# Designing a minibinder for MobB

The target is a molybdopterin-guanine dinucleotide biosynthesis protein B (MobB) domain-containing protein from Bacillales.

Target sequence: MKIFQICGYKNSGKTTLIASLIPQLKRHGIRTAVIKHDGHGFEMDHEGTDTYKFREAGAEGIAIASPGRTAMLMETELELASLIHLYSDFDLVLVEGYKMQPYPKLVLLRGTEDIGLLDQVEEIRGIVVRPEMLKEPTALHEIQQRLAVPLFTWNDTERVTSLLLSL

Starting binder: SKEALAAEMMAEMLEAVREHKRRTAAGKEDQSEIDLQLVERMKDILREMRRRGLPGARLSASASPSPSSSDPNVVRVTFLLVIDLNA

The predicted pose of the binder on its target:
């Protein structure tokens, strides 16, 4: 099992990139698990739902049954490294966010305003930029002055997949 | 029935999480060991579900910063166990 992070500020496209990578990894026979940052939670457990109200009131577990399907929500706290072991039977675990963690990572930049993120995190194996940044020579120079790692765009999913396969 | 089996295995999963919370609150054991034991128990329960005729059992995790710990390595996790009885 290998671990790789996809990091970036809010609206940098982390979820979209992960969603584009999964089909390609699957075509290469790679079983991939994703640990998602809980900025939005599960659809059934967001603010205003009955399950959310019960959980916020202190329920230790919430079960929902319907014909042909049942579900249960449970909550605890644990180390991220231990949570990753839930998926030890997978070939690759993609971790969305948690930029301060020590795993190999891609960093997604929304624009030049995000370049300072490259100084805040370690184990950067590549940087994903929007296509318009490629037309900004000053921005590209600043990136190159900081790091000697591959530069990708959103359309480079095959190159990103190749990076993940080389781990 | 599949419904009865699902309820039994869901109760086993919930008890594993409750026990982890009790052991964490007691503060007398190594936290990394307790965490790993929970994760391994959850995996065992999932394998058992699939083996006993619940192939549609899926466990998802959604993690966020801990509201009760300043340790950046600790996350709050919401687990969602879904059992599709028609799978």
């Amino acid at each position: 099992m290998k671990i790789f992070q996809i990091c970036g500020y809010k609206n940098s496209g982390k979820t979209t990139l992960i969603a584009s990578l999964i089909p390609q990894l699957k075509r290469h026979g790679i079983r991939t698990a994703v640990i998602k940052h809980d900025g939005h939670g599960f659809e059934m457990d967001h603010e205003g739902t009955d399950t959310y109200k019960f959980r916020e009131a202190g329920a230790e577990g919430i079960a929902i049954a319907s014909p042909g399907r049942t579900a249960m929500l449970m909550e605890t706290e644990l180390e991220l490294a231990s949570l990753i072991h839930l998926y030890s039977d997978f070939d690759l675990v993609l971790v969305e966010g948690y930029k301060m963690q020590p795993y190999p990572k891609l960093v997604l930049l929304r624009g030049t305003e995000d370049i300072g993120l490259l100084d805040q995190v370690e184990e950067i194996r590549g940087i994903v930029v929007r296509p318009e940044m490629l037309k900004e020579p000053t921005a590209l120079h600043e990136i190159q002055q900081r790091l000697a790692v591959p530069l990708f765009t959103w359309n480079d999913t095959e190159r990103v997949t190749s990076l993940l396969l080389s781990l | 029935s599949k419904e009865a089996l699902a309820a039994e295995m869901m109760a086993e999963m919930l008890e594993a999480v409750r026990e982890h919370k009790r052991r964490t609150a007691a503060g007398k054991e190594d936290q990394s060991e307790i965490d790993l034991q929970l994760v391994e128990r959850m995996k065992d329960i999932l394998r058992e579900m699939r083996r006993r005729g619940l192939p549609g059992a899926r466990l998802s995790a959604s993690a966020s910063p801990s509201p009760s710990s300043s340790d950046p390595n600790v996350v709050r996790v919401t687990f969602l166990l879904v059992i599709d009885l028609n799978a």

All structures and binding outcomes here are computed predictions, and none has been measured.

## D35R, V39I, S62G and V77I

Q: This mutant is predicted to bind better than the starting design. Agree or disagree?

A: Disagree; it is predicted to bind worse. In the binder's second helix, R35 turns a like-charge pairing with target E79 into a salt bridge, and I39 reaches more of the target's helix. On the strands, I77 keeps valine's contacts, but G62 gives up packing on target F42. The losses may outweigh the new bridge, though no single mutation can be blamed. The start remains the working design.

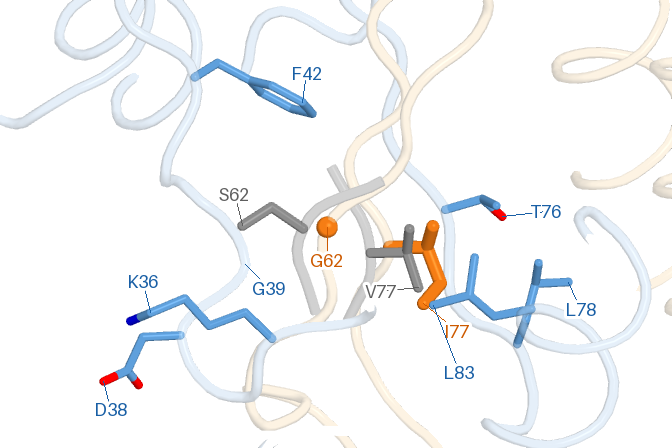
V77I and S62G near target F42, L78 and L83, with old side chains gray, new ones orange and target residues blue. Throughout, dashed lines are the polar contacts of just the one model drawn; the text counts only contacts that most of the models share.

## L38F, A61I, V77S and D84G

Q: Where does the prediction put this mutant: stronger binder, weaker binder or no change?

A: Essentially no change. Helix residue F38 packs on target T76 and L78, and strand residue I61 nestles against target I35, L83, L86 and Y87, where their predecessors made only glancing contact. The smaller S77 loses target L78, and G84 stays peripheral. Gains and losses may cancel, and none of these mutations is kept.

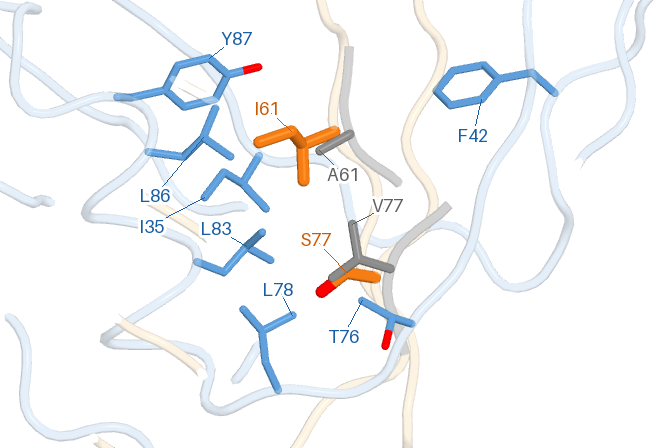
A61I and V77S beside target I35, L78, L83, L86 and Y87.

## M13I and V77T

Q: Are these substitutions expected to improve or spoil binding?

A: They seem to do neither. In the first helix, I13 holds target M74 but loses M72. T77, shaped much like valine, preserves the backbone hydrogen bond to target T76 and the packing on L78 and L83. The working design stands.

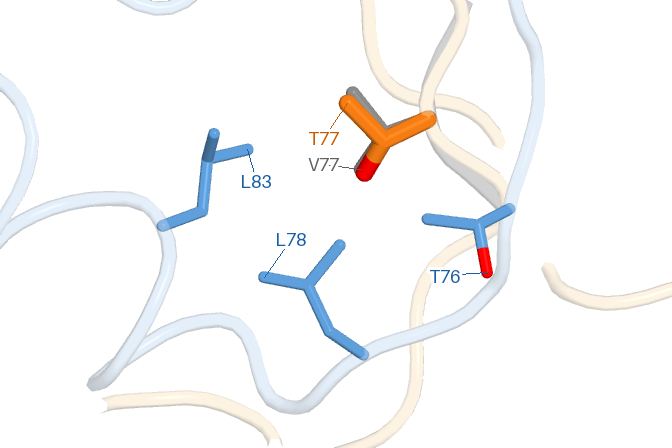
V77T beside target T76, L78 and L83.

## K21Y and F79Q

Q: The claim is that this mutant has higher predicted affinity than the working design. Does it hold?

A: No, it is predicted to bind far worse. Y21 loses the first-helix lysine's contact with target T76. On the second strand, Q79 still pairs with the backbone of target M74, but the ring's packing on M74 and L83 is gone. A polar amide probably suits that greasy patch poorly. Both mutations are dropped.

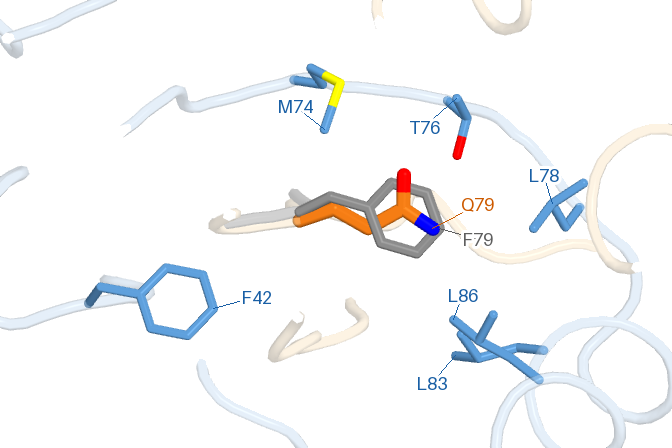
F79Q among target M74, T76, L83 and L86.

## L38N and R47K

Q: Is the modelled binding stronger, weaker or unchanged?

A: About unchanged. Both sit in the second helix. N38 only grazes target T76 and L78, as leucine does, and K47 retains the positive charge and the salt bridge to target D89. Neither is carried forward.

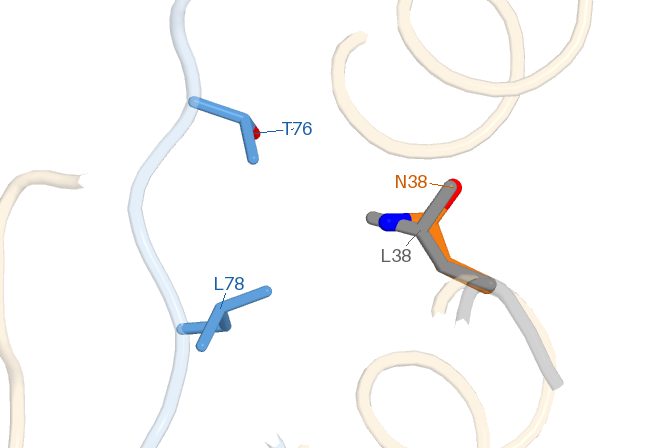
L38N near target T76 and L78.

## Q31R and V39A

Q: Could you tell me whether this pair helps or harms predicted binding?

A: It helps. In the second helix, Q31 has no lasting target contact, whereas R31 hydrogen-bonds to the backbone of target E77 and lies against E79. A39 keeps target L86 but lets go of H85, while binder M42 gains contact with L86. Arginine plausibly suits the acidic surface, and alanine may let the helix settle, but their effects are not separated. This becomes the working design.

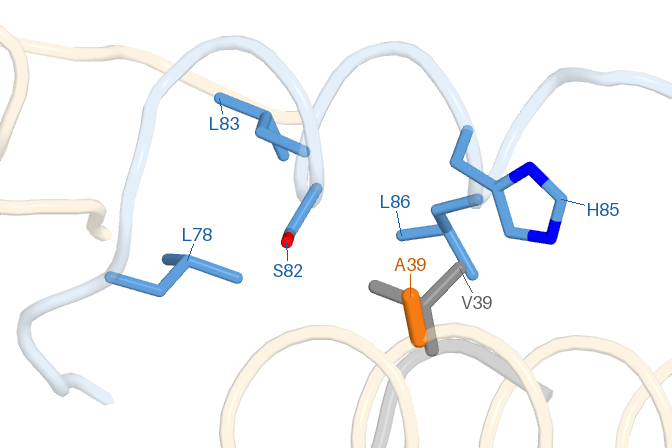
V39A facing target S82, H85 and L86.

## L59I, S60W, P72H and N86Q

Q: This mutant is predicted to outdo the working design. Agree or disagree?

A: Disagree; it is about equal. On the first strand, I59 shifts its packing from target L86 to Y87, and W60, despite its bulk, loses serine's contact with target F42. In the loops, H72 only brushes target Q101, like proline, and Q86 picks up target G68. The working design stays.

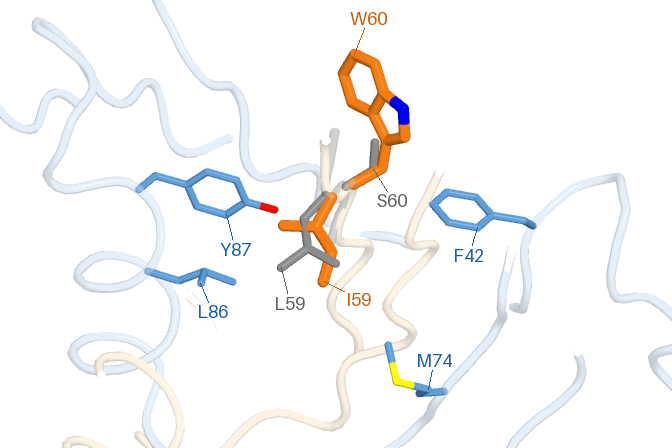
L59I and S60W near target F42, L86 and Y87.

## D35H and A39Y

Q: Which predicted bin fits: stronger, weaker or no change?

A: Weaker, by a wide margin. H35 removes the negative charge beside target E79 and hydrogen-bonds to it, while Y39 hydrogen-bonds to the backbone of target L86. Elsewhere, binder K21 and S32 lose hydrogen bonds to target E75 and E79. The new contacts don't explain the drop, though tyrosine may be too bulky between the helices. Neither mutation is kept.

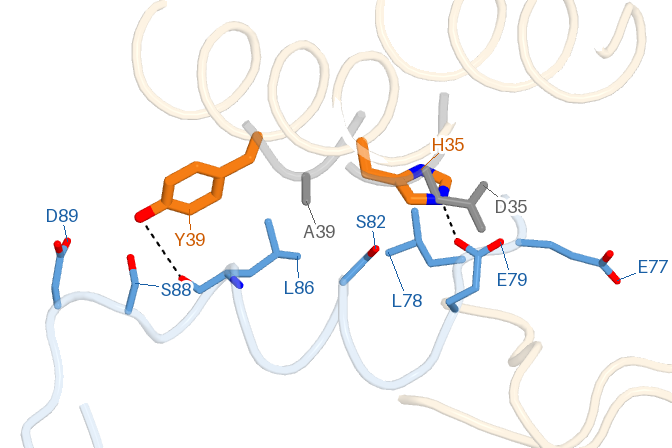
D35H and A39Y beside target E79, S82 and L86.

## R31P, S62I, N73S and V82T

Q: Should we expect these mutations to improve or spoil binding?

A: Neither, it seems. P31 gives up arginine's contacts, and strand residue I62 moves from target F42 to E43 and M44. Loop residue S73 keeps its backbone bond to target L80 but loses Q101, and strand residue T82 loses target R69. The contacts don't explain the tie, which suggests R31 is not indispensable. The working design is unchanged.

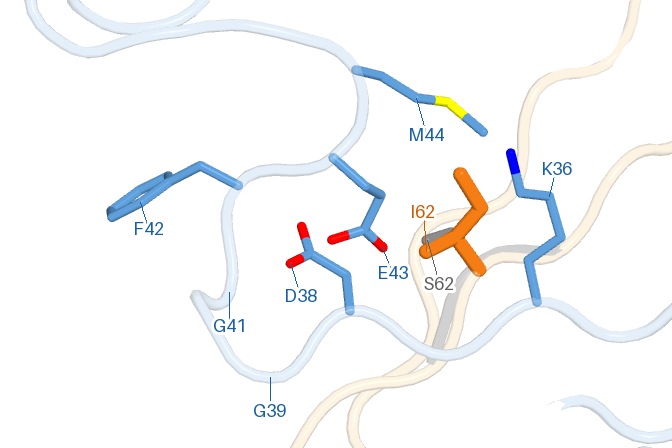
S62I near target F42, E43 and M44.

## A39V, L59A, V75D and L81Y

Q: This mutant is a better binder in the model. True or false?

A: False; it is predicted to be far worse and has no reliable docked arrangement. V39 simply restores the starting residue. A59 shortens a side chain that packs on target L86, and Y81 enlarges a strand residue paired with target M72. D75 puts a charge where valine meets target L80 and Y98, a likely but unproven cause. All are discarded.

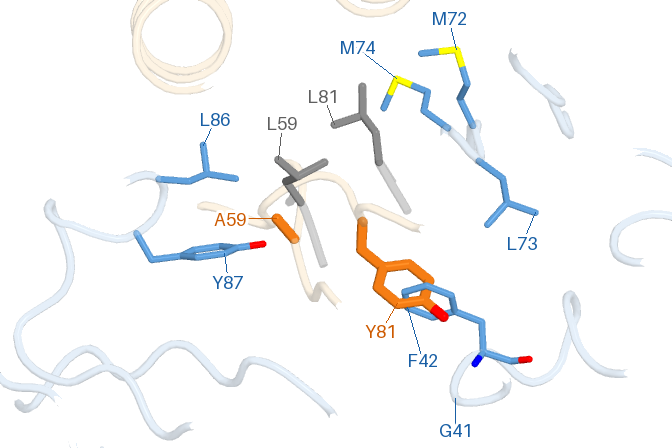
L81Y and L59A laid onto the working design's pose, near target M72, M74, L86 and Y87.

## R31S and S32E

Q: Does this pair come out stronger, weaker or level in predicted binding?

A: Weaker. S31 loses arginine's hold on target E77 and E79. Next to it on the helix, E32 loses serine's hydrogen bond to E79 and brings another acid to an acidic region. Since the mutant containing R31P holds level, losing arginine may not be the whole story. The working design stays.

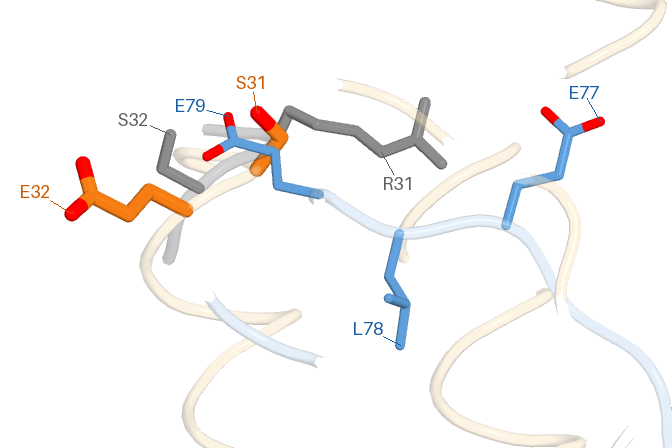
R31S and S32E near target E77, L78 and E79.

## A61M, A63Y, S64D and R76D

Q: What are these strand mutations predicted to do to binding?

A: They spoil it badly. M61 gains packing on target L83 and L86 but loses its backbone bond to K36. Y63 keeps its pairing with target K36 and D38 and adds contacts with I35 and H37. D64 trades a bond to target Y98 for bonds to H37 and G39, but sits near target D38, while D76 lies near target E77. Charge repulsion may outweigh the extra packing. None is kept.

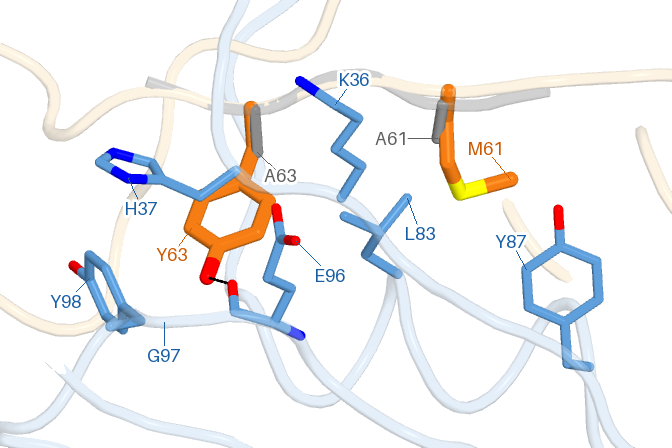
A63Y and A61M among target K36, H37, L83, Y87 and Y98.

## L14R, H20M, D30P and L38Y

Q: This mutant is predicted to bind better than the working design. Agree or disagree?

A: Agree. In the first helix, R14 packs on target M72 as leucine does, and M20 keeps histidine's packing on target T76 without the hydrogen bond. Loop residue P30, like aspartate, stays clear of the target. Y38 turns a glancing contact into packing on target L78. That may help, but the mutant containing L38F packs there too and only ties, so the credit stays shared. All four enter the working design.

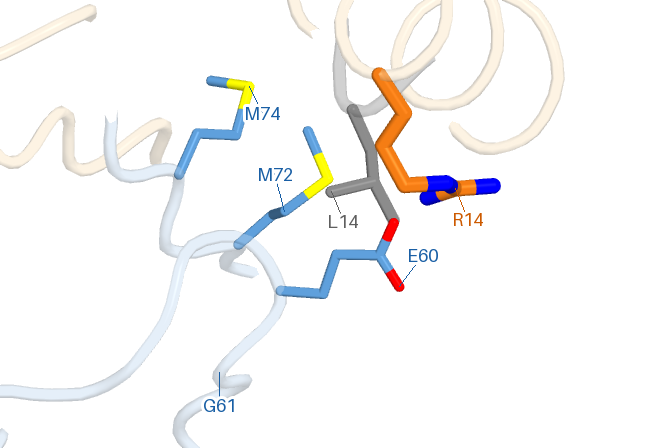
L14R near target E60, M72 and M74.

## R47K and R76E

Q: Stronger, weaker or no change: what does the model predict?

A: Far weaker, with no dependable pose. R47 forms the salt bridge to target D89, which lysine preserves in the earlier, neutral mutant. Suspicion therefore falls on R76E. Although R76 only skims target T76 and E77, glutamate there could be repelled by target E75 and E77, echoing the mutant with R76D. The working design stands.

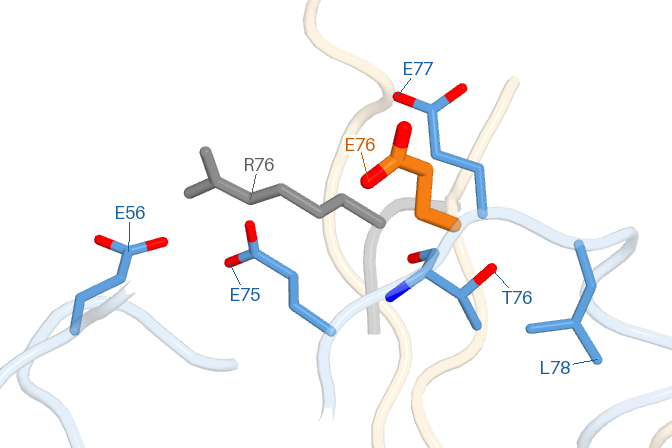
R76E laid onto the working design's pose, near target E75, T76 and E77.

## R31D and A63G

Q: Would you expect this pair to help or hurt binding?

A: It hurts greatly in the prediction. D31 loses arginine's contacts with target E77 and E79 and reverses the charge. G63 loses alanine's backbone bonds to target K36, D38 and Y98, along with its packing on Y98. Flexible glycine may loosen the first strand, though either mutation could matter. Both are dropped.

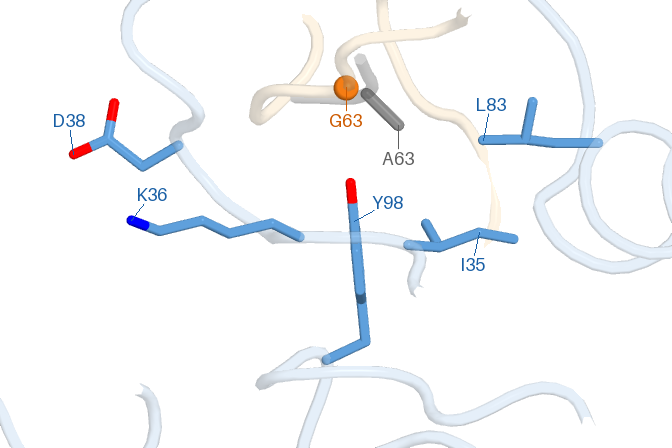
A63G beside target K36, D38 and Y98.

## R14K, M20Q, L46K and I83L

Q: This mutant improves on the working design's predicted binding. Does that claim stand?

A: No, it is predicted to be far worse, and the model cannot place it with confidence. K14 and Q20 replace helix residues that pack on target M72 and T76. L83 replaces a strand-favoring isoleucine paired with target T70. L46 hardly meets target L86, so lysine there might instead disturb the binder's own fold. The cause is unresolved, and none is kept.

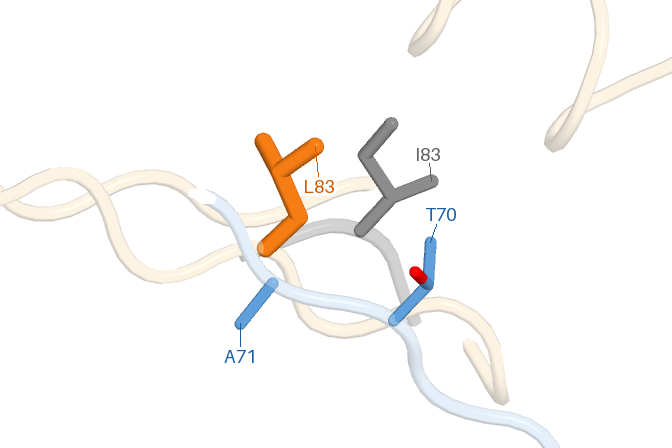
I83L laid onto the working design's pose, beside target T70 and A71.

## K43R and F79E

Q: How does this mutant sort in predicted binding: stronger, weaker or the same?

A: Much weaker, with no trustworthy complex. K43R conserves the charge of a helix residue that packs on target L86 and hydrogen-bonds to S88. F79E puts an acid in place of a ring lying against target M74, T76, L83 and L86. Together with the F79Q mutant, this suggests the site needs a hydrophobic side chain. The working design stays.

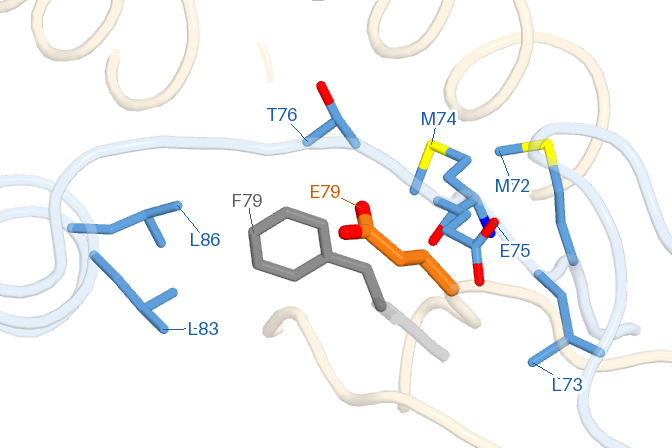
F79E laid onto the working design's pose, among target M74, T76, L83 and L86.

## V74L and L81F

Q: Do these substitutions tend to improve or spoil modelled binding?

A: They spoil it severely. Both sit on the second strand and add packing, L74 on target E77 and L78, and F81 on target M72, whose backbone bond survives. Binder S64 loses contact with target D38, but the contacts don't explain so large a fall. The mutant containing L81Y also fares badly, hinting that a ring fits poorly here. Neither is kept.

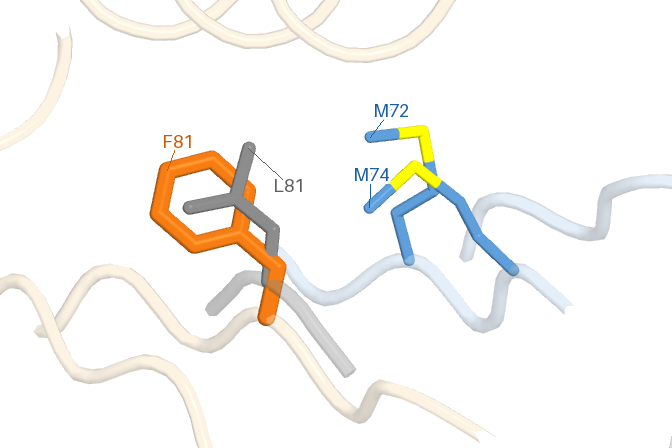
L81F beside target M72 and M74.

## The final design

The best design carries L14R, H20M, D30P, Q31R, L38Y and V39A. It has a confidently modelled interface and is predicted to bind far better than the start.

Final binder: SKEALAAEMMAEMREAVREMKRRTAAGKEPRSEIDLQYAERMKDILREMRRRGLPGARLSASASPSPSSSDPNVVRVTFLLVIDLNA

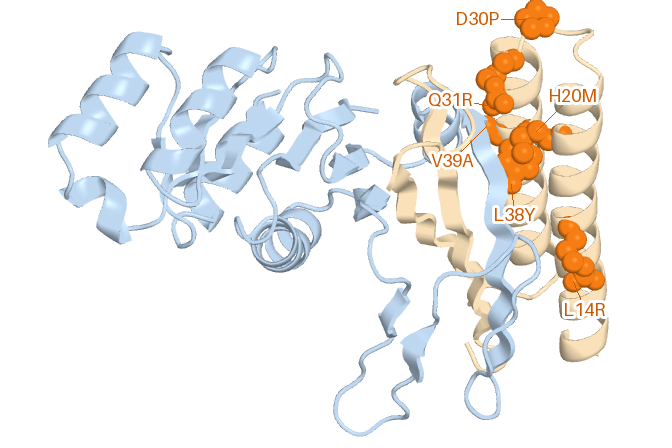
The final complex, with the target pale blue, the binder pale orange and side chains that differ from the start as orange spheres.

## What this target wants

The predictions favor a binder that pairs strands with the target. Binder positions 75, 77, 79, 81 and 83 bond to the target's backbone from L78 to T70, while A61 and A63 pair with target K36 and D38. Because every mutant combines mutations, the side-chain preferences are inferences.

On the binder's strands, the predictions favor hydrophobic V75 and F79, leucine over a ring at 81, and alanine at 63. Position 77 appears to tolerate serine or threonine. On its helices, they favor side chains that pack on target M72, M74, T76 and L78, a small residue at 39 facing target L86, and a positive charge at 47 for target D89. Arginine at 31 and tyrosine at 38 belong to the improved combinations.

The predictions disfavor acids at binder positions 31, 32, 64 and 76, near the target's own acidic residues, as well as polar replacements at 75 and 79 and glycine in the first strand. Extra bulk often adds contacts without improving predicted binding.